Researcher: The target is a DUF7226 domain-containing protein from Nostocales, possibly just one domain of it. The site spans two helical stretches, a loop and the C-terminal tail. The binder is a nanobody, numbered sequentially along its chain rather than by an antibody scheme.

Target sequence: MFFCLFPLFQQTLNTKEINFKLSDESTDFLKKRHKIKILYFIRKILQCQVFYKTFESTLSNGEIPDKNEIIKIILSCNSKLNHKTADRRSSTVRRWIAWILSMISDE

Starting nanobody: QVQLVESGGGSVQAGGSLRLSCAASGSISKYFRIGWYRQAPGKQRELVAAIIIRVLTRYADFVKGRFTISRDNAKNTVYLQMNSLKPEDTAVYYCKASRYSRYRGYEEIIYWGQGTQVTVSS

In silico complex, binder last:
């Protein structure tokens, strides 16, 4: 399920080392560039249909879908998965959606 | 942590109006969802109105255009303007704010106010 995200995970890890002391104006500039990178990363995550459909449902209903609804989304995108695997992956999907919401809700 | 304090409740005749306020002790812009729930005696707590991701509004079907949710970021306050009130709107109204943790659990963190009573008489 997460192979489409693996290059994005590496990019995020590689930027972890950019944290250093700066002036307030330099800090504002770096925060803006960091925010753009986060939004690009989120946009890439949402190119995967499972995440896109779950995120769309979240915004439409004002809450993240329950586990059973996420399982339905997973199976609709990959009908070859058995229910046990889809069940296990549903919590990971929820965590990624929650992370996206935390990033776009806060600065 | 944020504290939520509701005000503006009270008694009003059917057809009247009330304006509820939810004052937060900190910035409200970081919450995924902030809004109003209500609970009548013997019933489950239900959504009334919410602001989602700072810009989207969601209303329960029973609102039918009678209520309007809004916010004032400078005052860290969310409002519920309640017009054309009916006896069925009698309930305790609660402010709720929720956000998602950025850390390992990515858990939903929920804050509730203490509630304010709204009573609508015939």
């Amino acid at each position: 399920m997460f192979f489409c995200l693996f290059p994005l995970f590496q990019q995020t890890l590689n930027t972890k080392e950019i944290n250093f002391k700066l002036s307030d104006e330099s800090t504002d500039f770096l925060k803006k560039r960091h925010k753009i990178k986060i939004l690009y990363f989120i946009r890439k995550i949402l190119q995967c249909q499972v995440f896109y459909k779950t995120f769309e449902s979240t915004l439409s209903n004002g809450e993240i879908p329950d586990k059973n609804e996420i399982i339905k989304i997973i199976l609709s995108c990959n009908s070859k998965l058995n229910h046990k695997t889809a069940d296990r992956r549903s919590s990971t999907v929820r965590r990624w959606i929650a992370w996206i919401l935390s990033m776009i809700s806060d600065e | 942590q944020v504290q939520l304090v509701e005000s503006g409740g009270g008694s009003v005749q059917a057809g009247g109006s009330l304006r509820l306020s939810c004052a937060a002790s900190g910035s409200i812009s970081k919450y995924f969802r902030i809004g109003w729930y209500r609970q009548a005696p013997g019933k489950q707590r239900e959504l009334v109105a919410a602001i989602i991701i700072r810009v989207l509004t969601r209303y329960a079907d029973f609102v039918k255009g009678r209520f309007t949710i809004s916010r004032d970021n400078a005052k860290n306050t969310v409002y519920l303007q309640m017009n054309s009130l009916k006896p069925e709107d009698t309930a305790v109204y609660y402010c709720k704010a929720s956000r998602y943790s950025r850390y390992r659990g990515y858990e939903e963190i929920i804050y509730w106010g203490q509630g304010t009573q709204v009573t609508v008489s015939s």

Modeller: The structures and binding effects here are all model predictions, so experiments might show something different.

Researcher: The first mutant is I53S/R58N/Y100V. In CDR2, I53 rests on the target's I104 and S105, and R58 on its N61. In CDR3, Y100 meets its I64, A98 and L101. Do these mutations weaken the predicted interaction?

Modeller: Yes, they weaken it, and no reliable pose emerges. Smaller side chains may leave gaps, but no single mutation can be blamed.

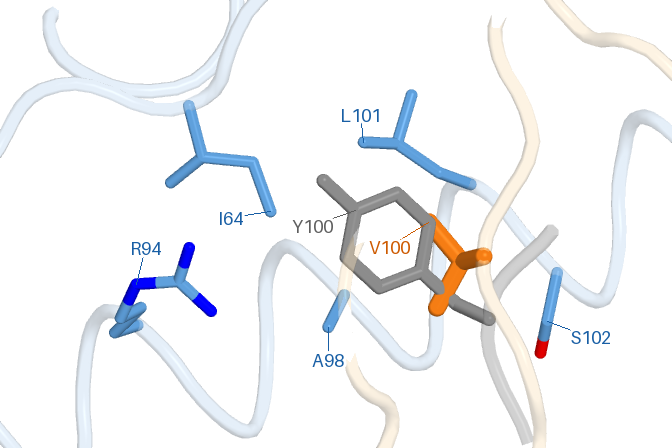
Y100V near the target's I64, A98 and L101, with the old side chain gray, the new one orange and target residues blue. These views use one predicted model apiece and draw its polar contacts as dashes; a bond that most other predictions lack is treated as absent in the text.

Researcher: S101 in CDR3 grazes the target's S102. Is the S101Q mutant expected to bind less well than the starting design?

Modeller: No, just as well. Glutamine also only grazes S102, so its length seems to add nothing. The binder's R54 loses touch with the target's S105, and the mutation is not kept.

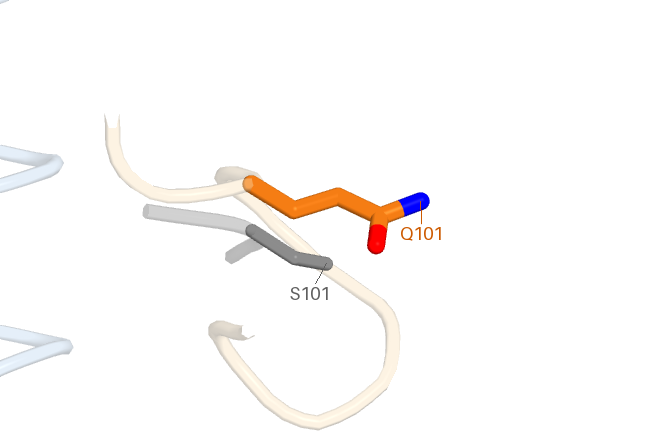
S101Q, with no target residue close enough to draw.

Researcher: R102 in CDR3 lies against the target's M103 and forms a salt bridge with its D106. Is the nanobody a worse binder after R102E?

Modeller: No, predicted binding is about the same. Glutamate holds no steady contact, and the binder's R54 again leaves S105. The salt bridge appears dispensable here, but the starting design stays.

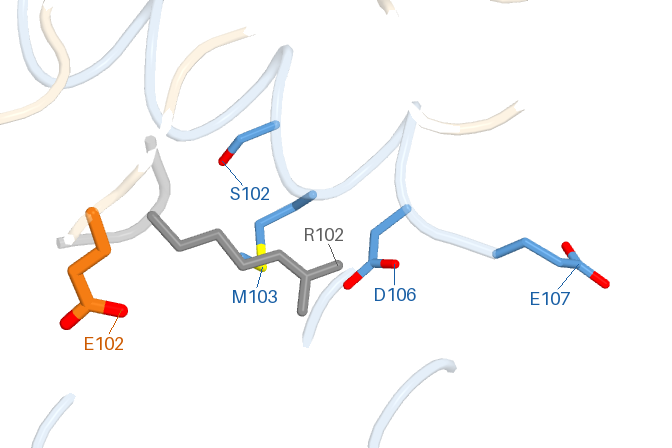
R102E beside the target's S102, M103, D106 and E107.

Researcher: R33 in CDR1 hydrogen-bonds to the backbone of the target's G62 and pairs with its E63. Does R33S help or hurt?

Modeller: It helps in the prediction, and this becomes the working design. Serine makes no steady contact, while the binder's R102 gains a hydrogen bond to the backbone of the target's S102. Removing a bulky arginine may let the nanobody settle better.

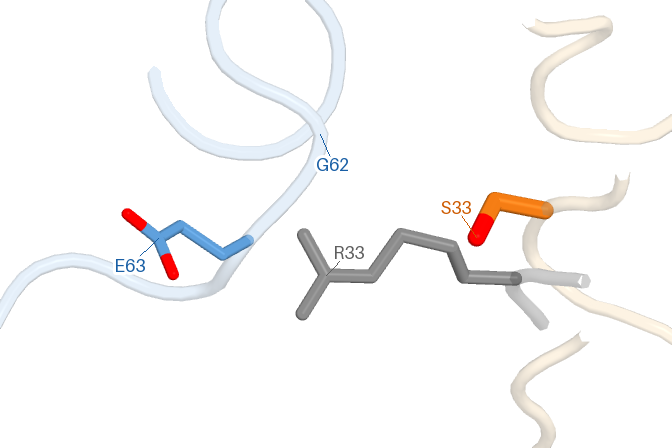
R33S beside the target's G62 and E63.

Researcher: Next is I53V/R102Y/R104P. The binder's I53 touches the target's I104, R102 engages its S102, M103 and D106, and R104 has no steady partner. True or false: these mutations would boost affinity.

Modeller: False; predicted affinity drops sharply, with no credible pose. Proline could distort CDR3, or the other changes could cost packing, but their effects cannot be separated.

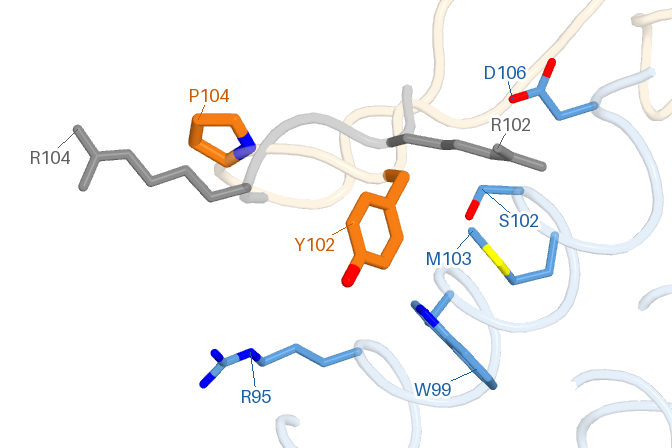
R102Y and R104P near the target's R95, W99, S102, M103 and D106.

Researcher: I52 in CDR2 sits against the target's L59. Does I52V weaken the interaction?

Modeller: No, the modelled interaction is essentially unaffected. Valine only brushes L59 and G62, and the backbone of the binder's R104 gains a hydrogen bond to the target's R95. A slightly smaller hydrophobic group seems tolerable, though the working design retains isoleucine.

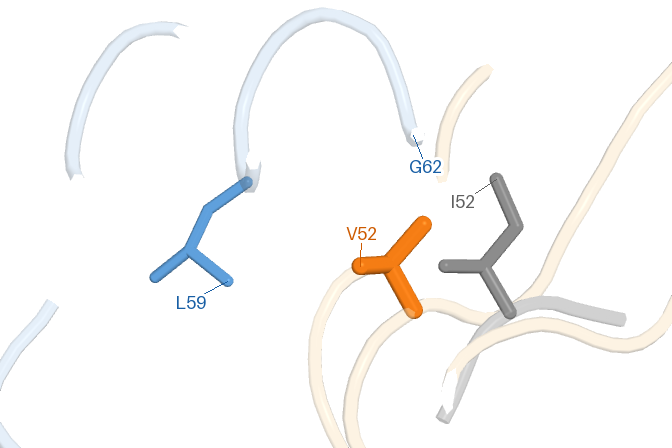
I52V beside the target's L59 and G62.

Researcher: The binder's R58 leans on the target's N61 and hydrogen-bonds to its backbone. Does the R58M mutant bind less well than the working design?

Modeller: Yes, far less well by prediction, with no dependable pose. Methionine's side chain cannot donate that hydrogen bond, which may matter in this arrangement.

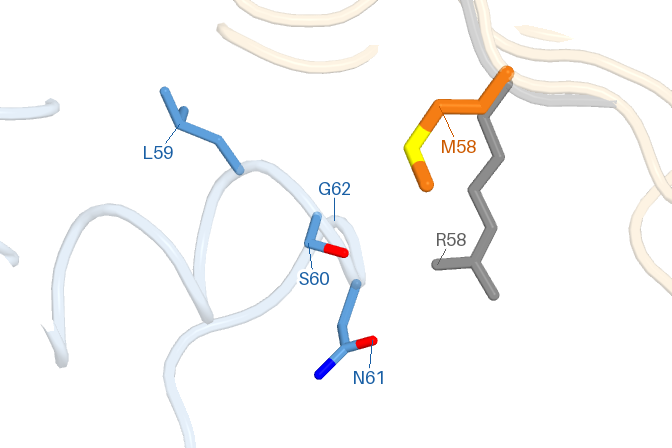
R58M laid onto the earlier design's pose, near the target's L59, S60, N61 and G62.

Researcher: S98 in CDR3 has no steady contact with the target. Is the nanobody a worse binder after S98Y?

Modeller: Yes, it is predicted to bind much worse, and no convincing pose is found. A large ring may not fit among the present neighbours.

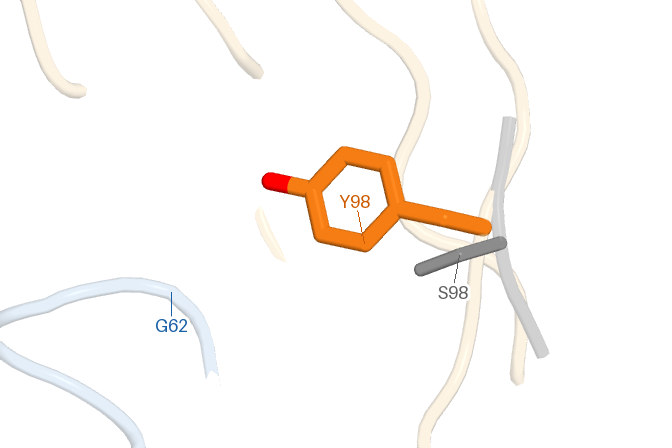
S98Y laid onto the earlier design's pose, near the target's G62.

Researcher: F32 in CDR1 covers the target's T58, G62 and L101. Does F32E help or hurt?

Modeller: It hurts badly in the model, leaving no trustworthy pose. Putting a charge against this largely nonpolar patch is probably costly.

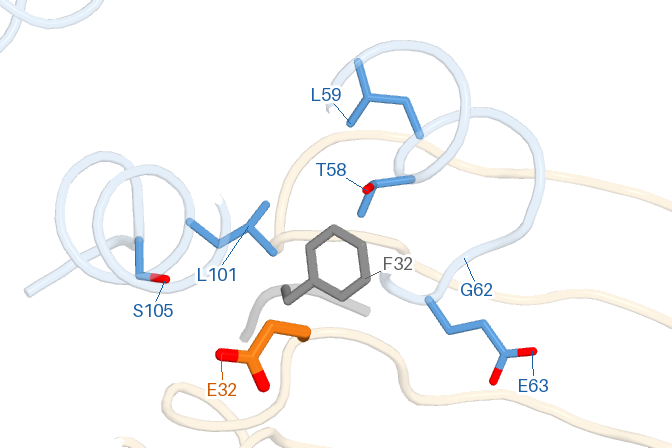
F32E near the target's T58, L59, G62 and L101.

Researcher: Now I53L/S98Y/Y100V. The binder's I53 touches the target's I104, S98 has no steady partner, and Y100 meets the target's I64, A98, L101 and S102. True or false: this would boost affinity.

Modeller: True, predicted affinity goes up, and this is the new working design. L53 reaches the target's L59 as well as I104, Y98 lies on E63 and L101, and V100 keeps A98, L101 and S102. The binder's F32 gains L59, and S33 hydrogen-bonds to the G62 backbone. Its L56 and R58 let go of L59 and N61, so the R58 hydrogen bond is not always needed. Since S98Y alone does poorly, valine at 100 may make room for the ring, though nothing isolates that effect.

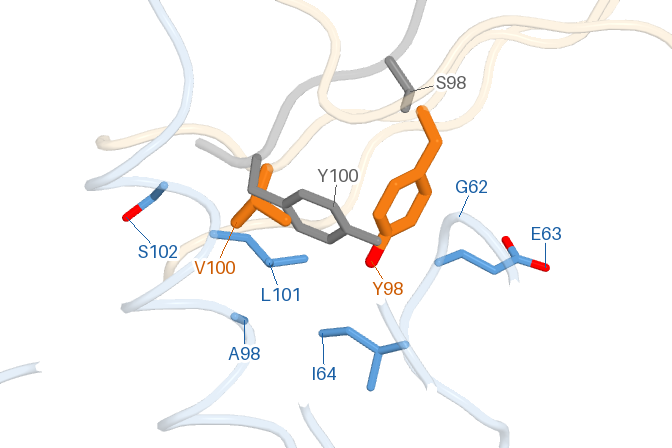
Y100V and S98Y near the target's E63, I64, A98, L101 and S102.

Researcher: Y106 in CDR3 lies across the target's A98, W99 and S102. Does Y106I weaken the interaction?

Modeller: Yes, it greatly weakens the computed interaction, and the pose becomes uncertain. Isoleucine is hydrophobic too, so the ring's flat shape and reach probably matter.

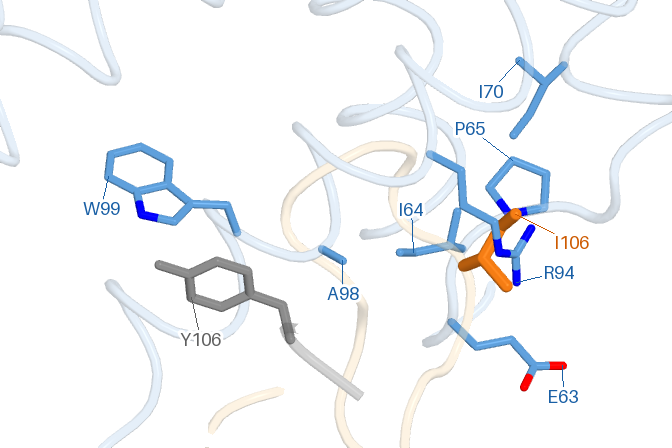
Y106I laid onto the earlier design's pose, with target residues including R94, A98 and W99.

Researcher: The binder's Y98 rests on the target's E63 and L101. Does the Y98M mutant bind less well than the working design?

Modeller: Yes, less well in the prediction. Methionine only skims G62 and L101, although the binder's E108 picks up the target's I64. In this setting, the ring seems to fill the space better.

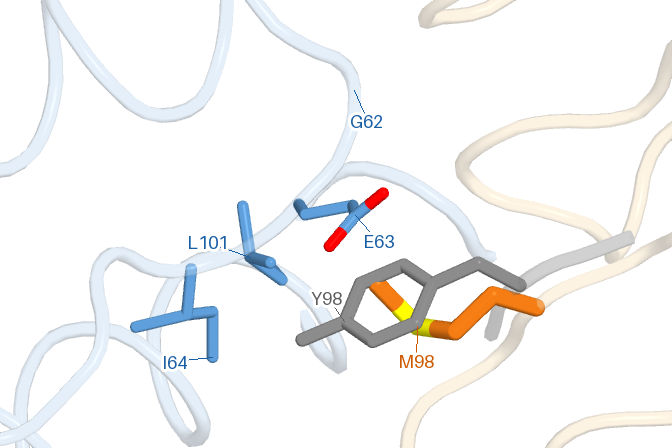
Y98M near the target's G62, E63, I64 and L101.

Researcher: The binder's I52 now contacts the target's L59 and G62. Is the nanobody a worse binder after I52T?

Modeller: Yes, modelled binding is far worse, with no reliable pose. Threonine is about the size of valine, which an earlier design tolerates, so its polar hydroxyl is the likely problem.

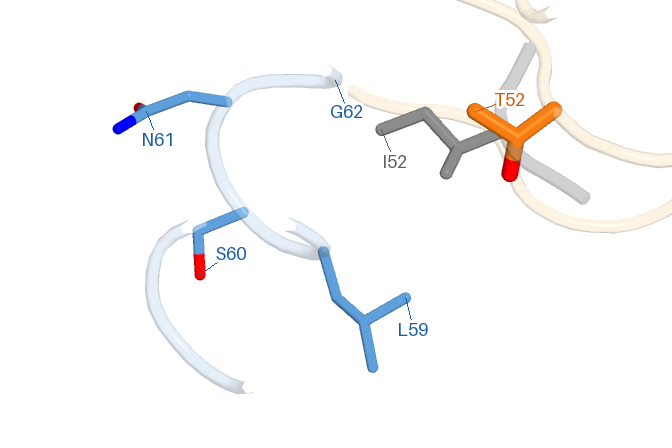
I52T laid onto the earlier design's pose, near the target's L59, N61 and G62.

Researcher: The binder's F32 now covers the target's T58, L59, G62 and L101. Does F32Y help or hurt?

Modeller: It hurts predicted binding. Tyrosine keeps the same partners, but the binder's L53 loses L59. As with glutamate, a polar group may suit this patch poorly.

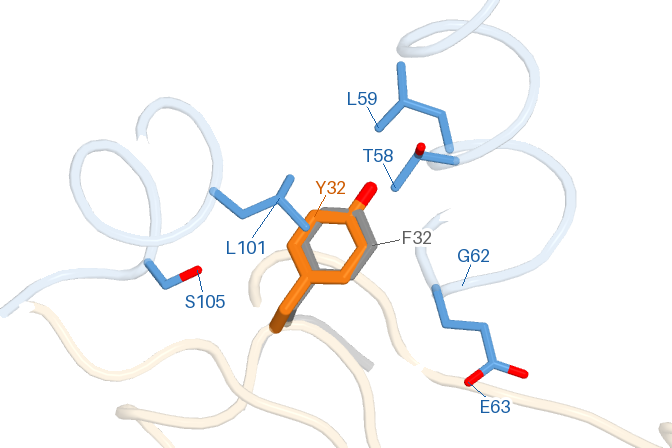
F32Y near the target's T58, L59, G62 and L101.

Researcher: I110 in CDR3 just brushes the target's E63. True or false: I110H would boost affinity.

Modeller: True, computed affinity rises, and the mutation joins the working design. Histidine hydrogen-bonds to E63, plausibly giving that carboxylate a partner that isoleucine cannot supply.

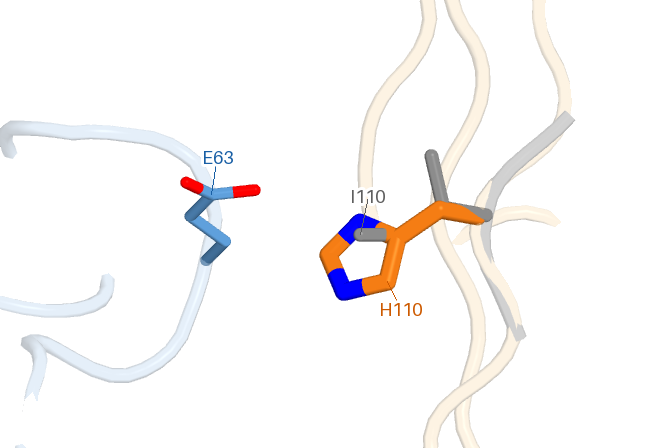
I110H beside the target's E63, with the old binder laid onto the new pose.

Researcher: S29 in CDR1 is in faint contact with the target's D106. Does S29T weaken the interaction?

Modeller: No, the predicted interaction hardly changes. Threonine has no steady contact, and the binder's R102 loses a hydrogen bond to the backbone of the target's M103. Position 29 looks peripheral, and serine stays.

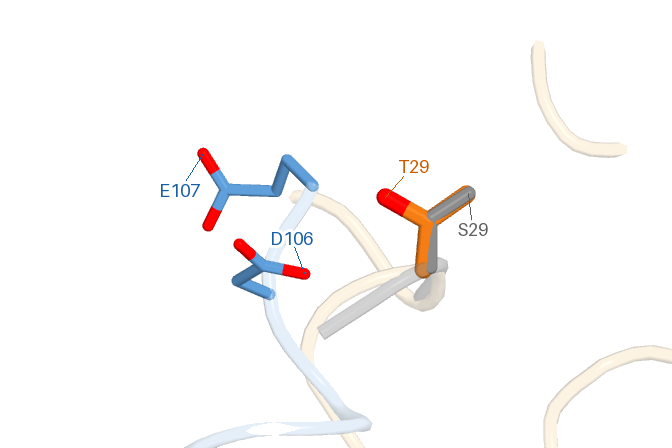
S29T near the target's D106 and E107.

Researcher: The binder's Y106 still lies on the target's A98, W99 and S102. Does the Y106E mutant bind less well than the working design?

Modeller: Yes, it is expected to bind far less well. Glutamate finds no steady partner and the pose shifts. The binder's Y98 leaves L101, and R102 loses its hydrogen bonds to the target's S102 and M103 backbone. Together with Y106I, this suggests the ring anchors CDR3.

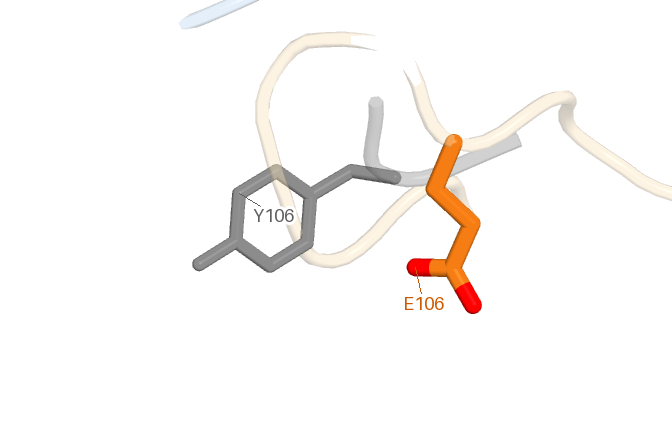
Y106E with the old binder laid onto the new pose and no target residue close enough to draw.

Researcher: Y103 in CDR3 makes no lasting target contact. Is the nanobody a worse binder after Y103D?

Modeller: No, modelled binding is about the same. Aspartate also stays clear of the target, which probably explains the tolerance, although the binder's R102 loses its bond to M103. The working design is unchanged.

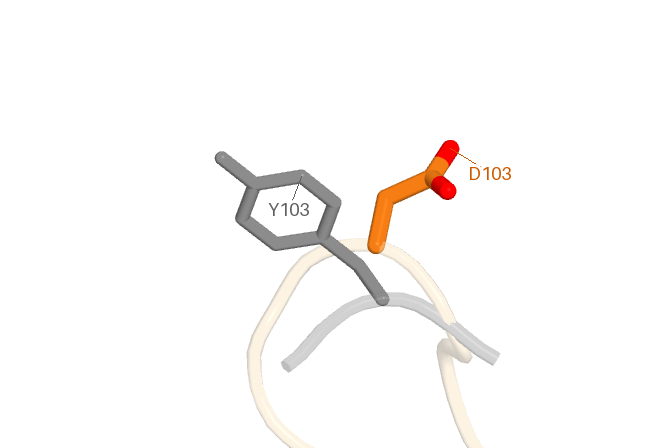
Y103D, with no target residue near enough to draw.

Researcher: R54 in CDR2 forms a salt bridge with the target's D106. Does R54Y help or hurt?

Modeller: It hurts, according to the prediction. Tyrosine merely grazes the target's S105, and the lost charge pairing is the likely cost.

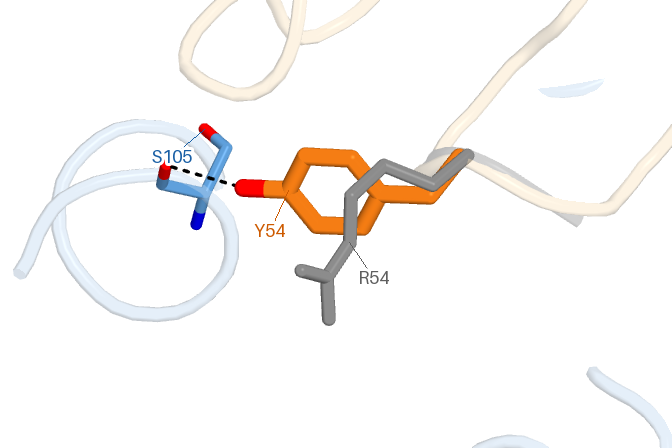
R54Y near the target's S105, with the old binder laid onto the new pose.

Researcher: Which design is best overall?

Modeller: The one carrying R33S/I53L/S98Y/Y100V/I110H. It is predicted to bind far better than the start, with moderate confidence in its interface.

Final nanobody: QVQLVESGGGSVQAGGSLRLSCAASGSISKYFSIGWYRQAPGKQRELVAAIILRVLTRYADFVKGRFTISRDNAKNTVYLQMNSLKPEDTAVYYCKAYRVSRYRGYEEIHYWGQGTQVTVSS

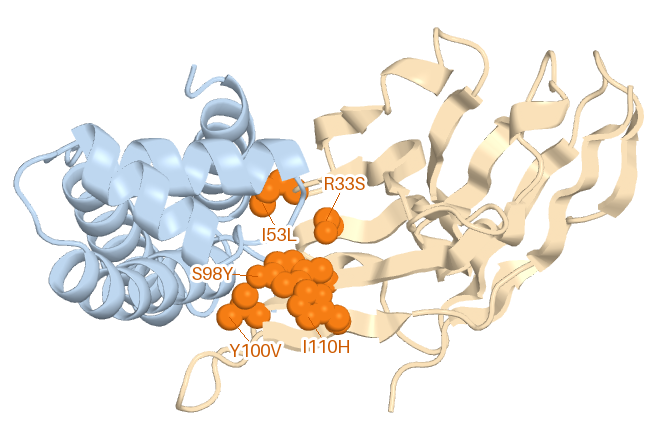
The final complex, with the target pale blue, the binder pale orange and side chains that differ from the start as orange spheres.

Researcher: What does this target want from a binder?

Modeller: The predictions favor nonpolar cover for the target's L59, G62, L101 and I104, supplied by the binder's F32, I52 and L53. They favor an aromatic ring at binder position 106 against the target's A98 and W99, a small residue at 33, and tyrosine at 98 when accompanied by L53 and V100.

Around that core, they favor polar partners for the target's acids: H110 for E63 and R54 for D106. The binder's K96, R102 and E108 also pair with the target's E63, E107 and R94, though no mutant shows those bridges to be necessary. Binder positions 29, 101 and 103 tolerate the changes tried.

The predictions argue against polar groups at binder positions 32 and 52, losing the ring at 106 or the charge at 54, and adding bulk at 98 without regard to its neighbours.